Student: A loop histidine, just after a proline and a leucine, marks the site on our target, the ferredoxin component of the naphthalene 1,2-dioxygenase/salicylate 5-hydroxylase systems from Alphaproteobacteria.

The target: MSDETWQRVTDASAIQPDDPQKFTVGGEEIALYNIDGDIYATHNICTHAFASLADGFQENGEIECPLHEGRFDIKTGKMLCAPLVEDLQVYEVKVEDGAVFVKI

The starting 92-residue minibinder: SEREEKLRQIFSEFAKILEEKGYSLDELRKLRDEFVEAAKRNDPSKMKGIIEALYELFKSLGLEFSERSIRRMVAKKYRRFFGEDLEEVLNR

Predicted complex (target, then binder):
């Protein structure tokens, strides 16, 4: 059986629109994103080339890896273009009392 | 000063990349120091040239970041720290 728990990551105000940021939480390196006021979470390491997605470029609900410009859908983790070979892990998020929690 | 501390952090992700790959930070630190001085003097021509030199440094090491990506990564940090559009700053 897998036991996942809610981990507090940061204040929600720290995650500005189109300005992803990385955190190490529960043994995982994750990226947090603000899309139209809602907070989302993915694994931070691009599946193609081990680059940090928080260093990449967020636009229109997608995150572009800064190394080889591969793109993922932030909400689903779905890879959107070659040469990506693997979808990105996503995580459940909630915002309570101004704080972002991620289930890991 | 707080601004100078933030300016010294503009290239921090590039430093992490070089460290992870086992490359010397000497050239990057030199470019960082020059960028800080150029920014303090409001010298956008020099700032642009240093960003280009950063691209050339990474290229010389076989790191496949495009010049566009290098410039966008710098711009992203600049906006995060100062709320300013680097492209507007560089074209003044």
């Amino acid at each position: 059986m897998s036991d996942e728990t809610w981990q507090r990551v940061t204040d929600a105000s720290a995650i500005q629109p189109d300005d992803p940021q990385k955190f190490t939480v529960g043994g995982e390196e994750i990226a947090l994103y603000n899309i139209d006021g809602d907070i989302y979470a993915t694994h931070n390491i691009c599946t193609h080339a081990f680059a940090s997605l928080a260093d990449g470029f967020q636009e229109n609900g997608e995150i572009e890896c800064p190394l080889h410009e591969g793109r993922f859908d932030i909400k689903t983790g779905k890879m959107l273009c070659a040469p990506l070979v693997e979808d990105l892990q996503v995580y459940e998020v909630k915002v309570e009392d101004g704080a972002v929690f991620v289930k890991i | 000063s707080e601004r100078e501390e933030k300016l010294r952090q503009i290239f921090s992700e590039f430093a992490k990349i070089l460290e992870e790959k086992g490359y010397s930070l000497d050239e990057l630190r030199k470019l960082r120091d020059e960028f800080v001085e150029a920014a303090k003097r409001n010298d956008p021509s020099k700032m642009k040239g240093i960003i280009e030199a950063l691209y050339e440094l990474f290229k010389s090491l076989g790191l496949e970041f495009s010049e566009r990506s290098i410039r966008r990564m710098v711009a992203k940090k600049y906006r995060r720290f100062f709320g300013e559009d680097l492209e507007e700053v560089l074209n003044r």

Tutor: Every structure and binding effect here, however believable, is computed rather than measured.

Student: What does p.Phe65Ile do in the binder's loop?

Tutor: It is predicted to be harmful. Binder Phe65 rests against target Pro66 and Leu67, and the mutant has no reliable placement. A branched side chain may cover that hydrophobic patch less well than a ring.

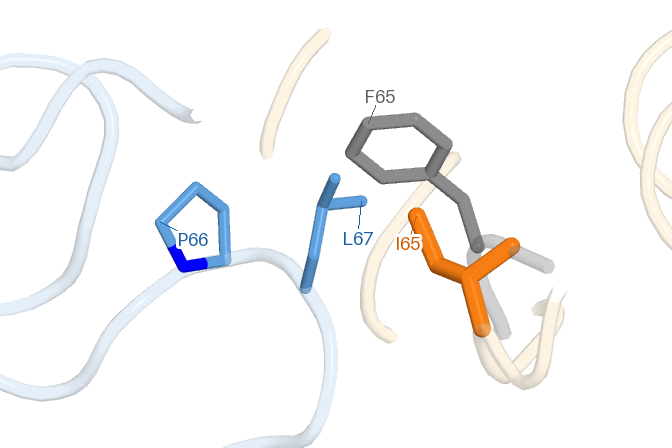
The p.Phe65Ile site with target Pro66 and Leu67, showing the old side chain in gray, the new in orange and target residues in blue. In every panel, a dashed line is a polar contact in that particular model; the text follows the consensus of the predictions, so the two can differ.

Student: And p.Glu64Gln with p.Ser66Arg, in the same loop?

Tutor: Predicted affinity falls. Binder Glu64 hydrogen-bonds to target His68, while binder Ser66 grazes target Glu69. The mutated complex is uncertain, and this step cannot separate the mutations.

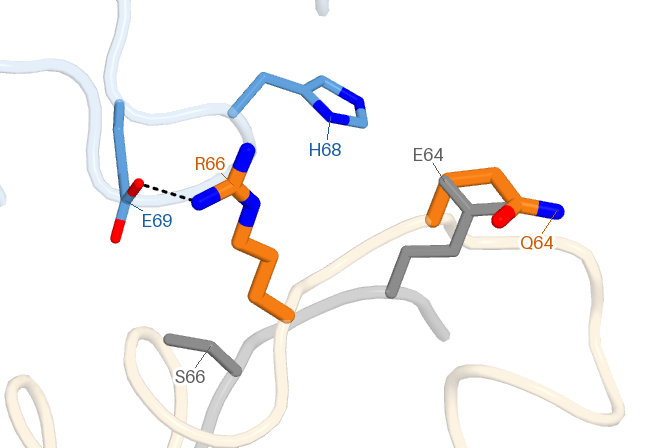
Mutations p.Glu64Gln and p.Ser66Arg with target His68 and Glu69.

Student: What about p.Ser69Phe in helix 4?

Tutor: That is expected to reduce affinity. The binder's serine hydrogen-bonds to the backbone of target Pro66. Phenylalanine lacks the hydroxyl and may be too bulky, though its position is unresolved.

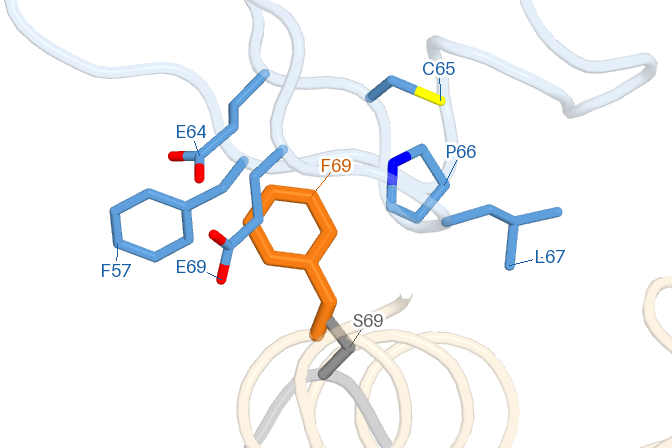
Mutation p.Ser69Phe among target Phe57, Pro66, Leu67 and Glu69.

Student: Suppose that helix takes p.Ser69Trp and p.Met73Phe?

Tutor: We expect a weaker binder. The hydroxyl goes again, along with binder Met73, which lies against target Phe57 and Pro66. Crowding is plausible, but no dependable structure shows it.

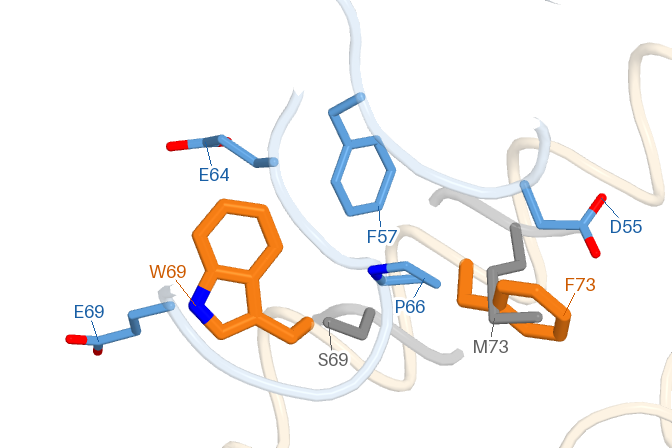
Mutations p.Ser69Trp and p.Met73Phe with target Asp55, Phe57 and Pro66.

Student: How does p.Ala39Tyr fare in helix 2?

Tutor: It is predicted to be harmless, without benefit, and is not kept. Neither residue steadily touches the target. Elsewhere, binder Glu13 loses its salt bridge to target Lys22 at no evident cost.

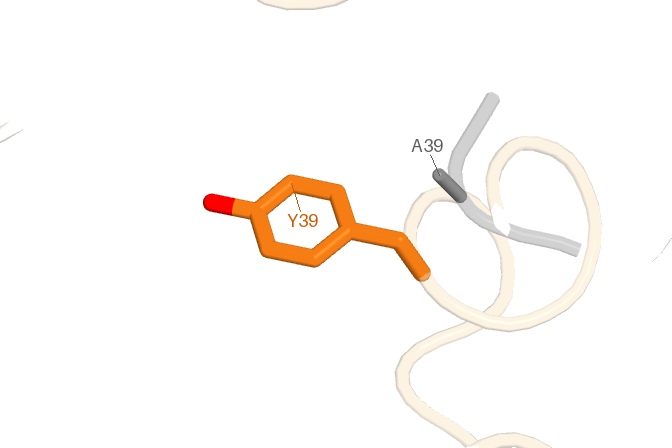
Mutation p.Ala39Tyr, with no target residue close enough to draw.

Student: And p.Arg72Gln with p.Arg80Val, in helix 4?

Tutor: Together they are predicted to diminish binding. Binder Arg72 leans on target Phe57 and pairs with target Glu64; binder Arg80 pairs with target Asp19 and hydrogen-bonds to the target's Pro20 backbone. The mutant cannot be placed reliably, but neutral replacements cannot keep those salt bridges.

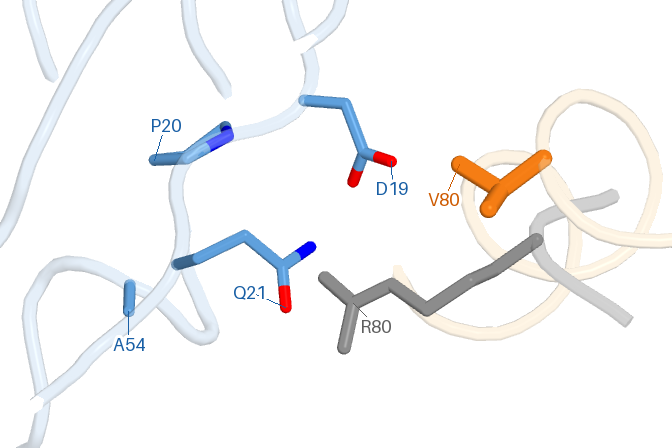
Mutation p.Arg80Val with target Asp19 and Pro20.

Student: What happens with p.Glu13Lys in helix 1?

Tutor: Predicted affinity drops. Binder Glu13 pairs with target Lys22 but also presses against the like-charged target Asp55. Lysine might simply trade one repulsion for another, though its contacts are uncertain.

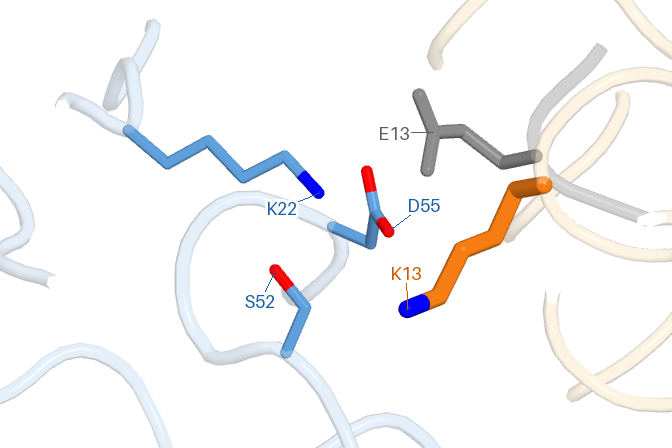
Mutation p.Glu13Lys with target Lys22, Ser52 and Asp55.

Student: And p.Glu56Lys in helix 3, with p.Ser69Asp?

Tutor: This step is predicted to be harmful. Binder Glu56 has no lasting target contact, while aspartate replaces the binder's hydrogen-bond donor near target Pro66 and Glu69. That could be unfavorable, but no trustworthy complex emerges to assign blame.

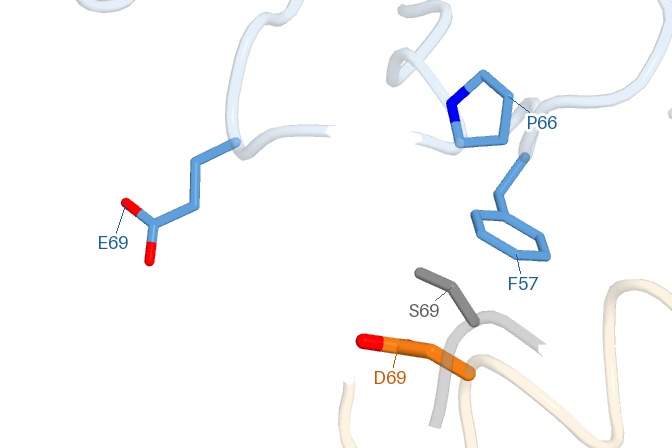
Mutation p.Ser69Asp with target Phe57, Pro66 and Glu69.

Student: What happens with p.Glu13Ser?

Tutor: Predicted affinity rises, making this the best design so far. Serine only brushes target Asp55, probably easing repulsion without putting a positive charge beside target Lys22. That lysine now pairs with binder Glu20, and binder Met73 replaces binder Lys76 in packing against target Asp55.

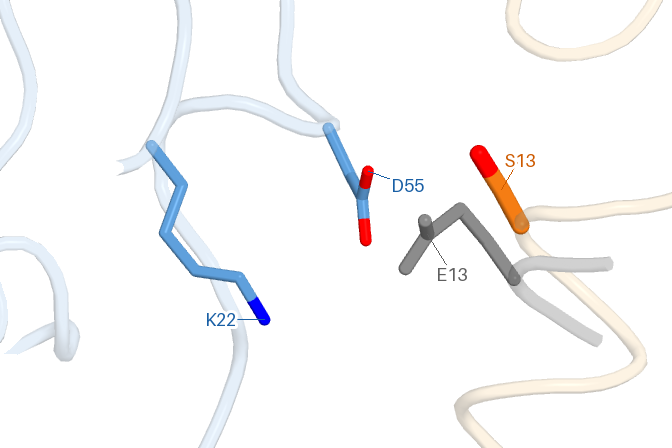
Mutation p.Glu13Ser with target Lys22 and Asp55.

Student: From there, what about p.Ser13Asn with p.Arg80Asn?

Tutor: A much weaker binder is expected. The binder loses Arg80, its salt-bridge partner for target Asp19, and gains bulk beside target Asp55. With no credible bound arrangement, either could matter.

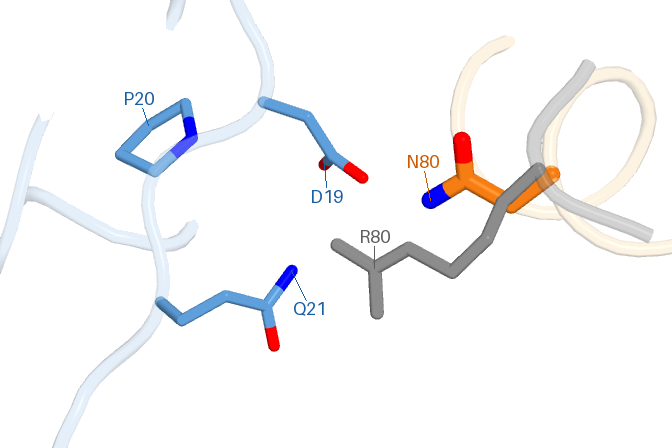
Mutation p.Arg80Asn with target Asp19, Pro20 and Gln21.

Student: And p.Glu64Asp with p.Met73Ile?

Tutor: Predicted affinity falls sharply. Binder Glu64 reaches target His68, and binder Met73 lies over target Asp55 and Phe57. Shorter replacements may not reach, although the new geometry is unclear and neither mutation is isolated.

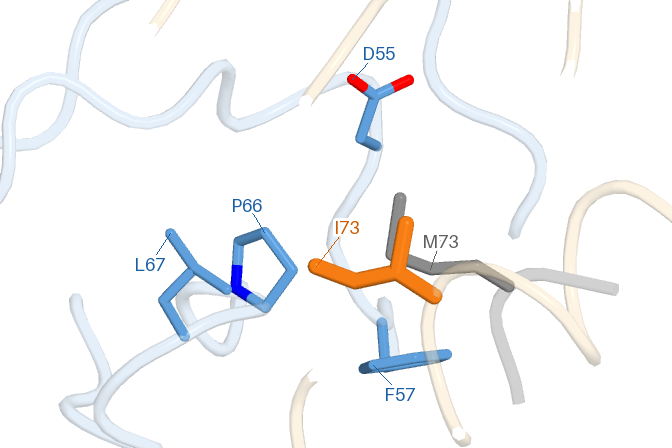
Mutation p.Met73Ile with target Asp55, Phe57, Pro66 and Leu67.

Student: How about p.Lys21Arg in helix 1, with p.Phe65Tyr?

Tutor: They are predicted to boost binding, and both carry forward. Binder Lys21 has no stable contact, whereas arginine hydrogen-bonds to the backbone of target Phe50. Tyrosine preserves the ring's packing against target Pro66 and Leu67. The credit belongs to the pair.

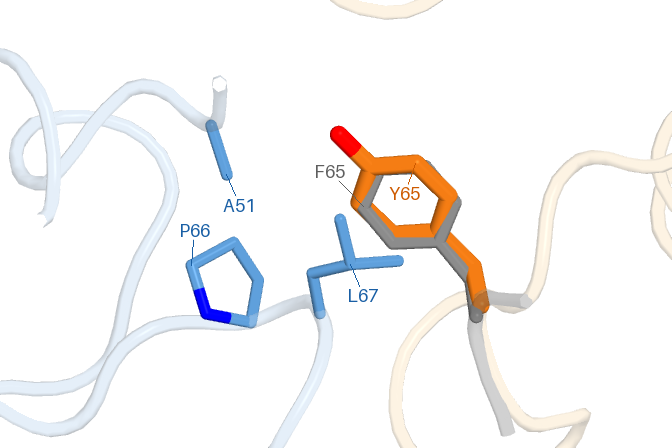
Mutation p.Phe65Tyr with target Ala51, Pro66 and Leu67.

Student: And p.Lys16Glu with p.Arg21Tyr, both in helix 1?

Tutor: This step is expected to enhance affinity and becomes the best design so far. Binder position 16 goes from a like charge near target Lys22 to a salt bridge with it. Binder Tyr21 gives up arginine's hydrogen bond and merely grazes target Phe50. The charge reversal is a plausible explanation, but it is not tested alone.

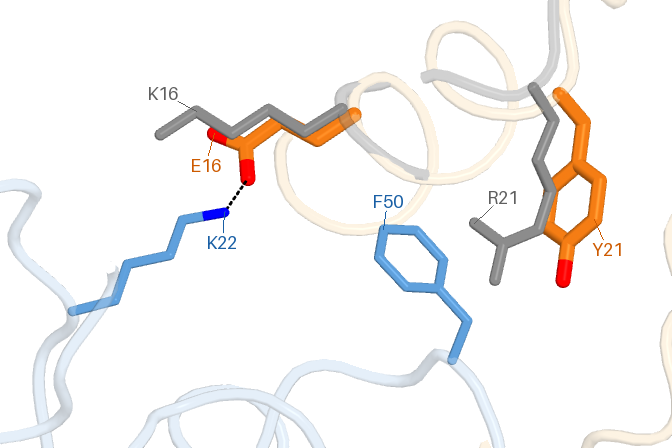
Mutations p.Lys16Glu and p.Arg21Tyr with target Lys22 and Phe50.

Student: What does p.Ser69Thr do?

Tutor: It is predicted to diminish binding. By now binder Ser69 touches target Phe57 and hydrogen-bonds to the target's Pro66 backbone and Glu69. Threonine sits against target Phe57 and Pro66 without those bonds, perhaps because its methyl group shifts the hydroxyl.

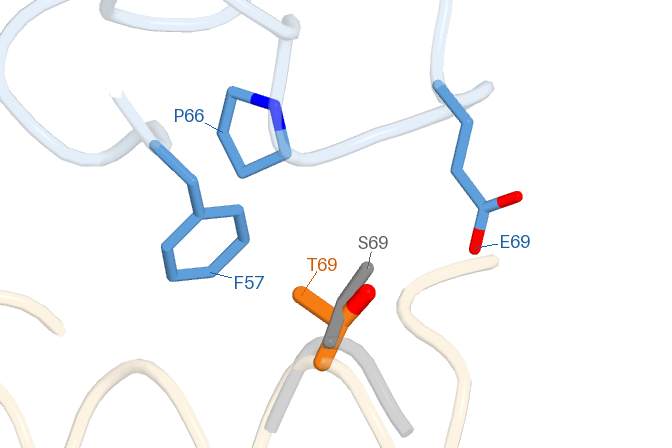
Mutation p.Ser69Thr with target Phe57, Pro66 and Glu69.

Student: And p.Arg80Glu?

Tutor: That mutation is expected to reduce affinity. The salt bridge to target Asp19 gives way to neighboring negative charges, which likely repel. Binder Lys76 also loses its hydrogen bond to the backbone of target Asp55.

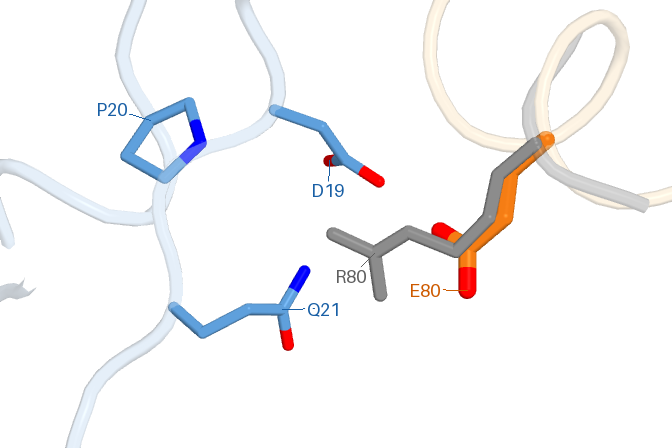
Mutation p.Arg80Glu with target Asp19, Pro20 and Gln21.

Student: Suppose p.Ser69Thr comes with p.Arg79Lys, also in helix 4?

Tutor: The combination is predicted to be harmful. Neither side chain at binder position 79 steadily engages the target. Threonine keeps the bond to target Pro66 this time, but again lacks the one to target Glu69, suggesting that bond matters.

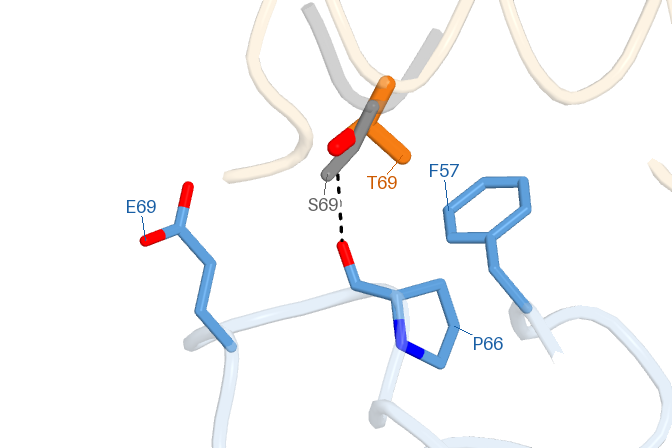
Mutation p.Ser69Thr beside target Phe57, Pro66 and Glu69.

Student: What about p.Ser66Arg alone?

Tutor: Predicted affinity falls steeply. Binder Ser66 hydrogen-bonds to target Glu69, while arginine only skims target Leu67 and Glu69. Binder Arg68 gains a salt bridge to that glutamate, but binder Glu64, Ser69 and Lys76 lose their respective contacts with target His68, Phe57 and the Asp55 backbone. The long side chain seems to unsettle the wider interface.

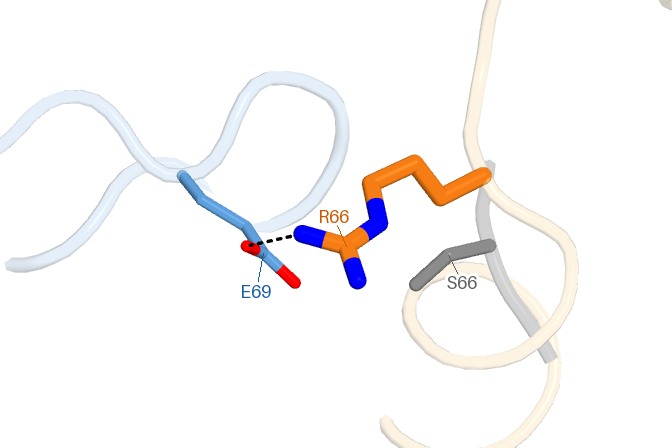
Mutation p.Ser66Arg with target Glu69.

Student: Which design comes out best overall?

Tutor: The one carrying p.Glu13Ser, p.Lys16Glu, p.Lys21Tyr and p.Phe65Tyr relative to the start. It is expected to be a far stronger binder, and its interface is modelled with confidence.

Its sequence: SEREEKLRQIFSSFAEILEEYGYSLDELRKLRDEFVEAAKRNDPSKMKGIIEALYELFKSLGLEYSERSIRRMVAKKYRRFFGEDLEEVLNR

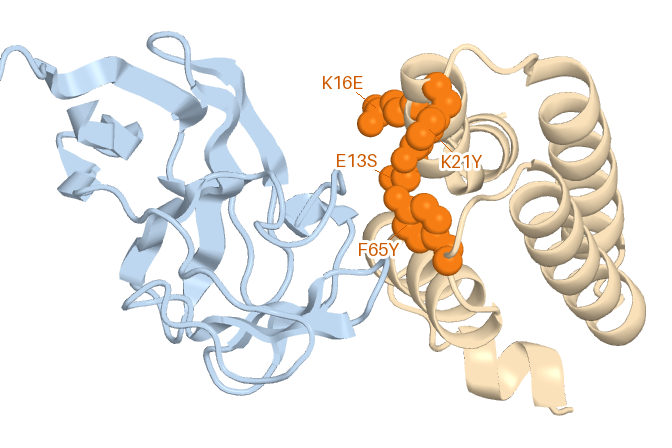
The whole final complex, with the target pale blue, the binder pale orange and side chains that differ from the start as orange spheres.

Student: So what does this target want from a binder?

Tutor: The predictions favor hydrophobic cover for target Phe57, Pro66 and Leu67, supplied by the binder's Met73 and an aromatic ring at its position 65. Beside these, they favor small hydroxyls: binder Ser66 and Ser69 both bond to target Glu69, and the latter also to the target's Pro66 backbone. Binder Glu64 reaches target His68, and binder Lys76 bonds to the backbone of target Ala54, Asp55 and Gly56.

Around that center, they favor complementary charges, with binder Glu16, Arg72 and Arg80 facing target Lys22, Glu64 and Asp19 respectively. Binder position 13 does best with a small, neutral serine, which ends up hydrogen-bonded to target Asp55.

On the binder, they argue against enlarging Ser66 or Ser69, isoleucine at 65, lysine at 13 and an acid at 80. The preferences at binder positions 16, 21, 64, 72 and 73 are less certain, because those change only alongside other mutations, and the case for Lys76 rests on its contacts alone.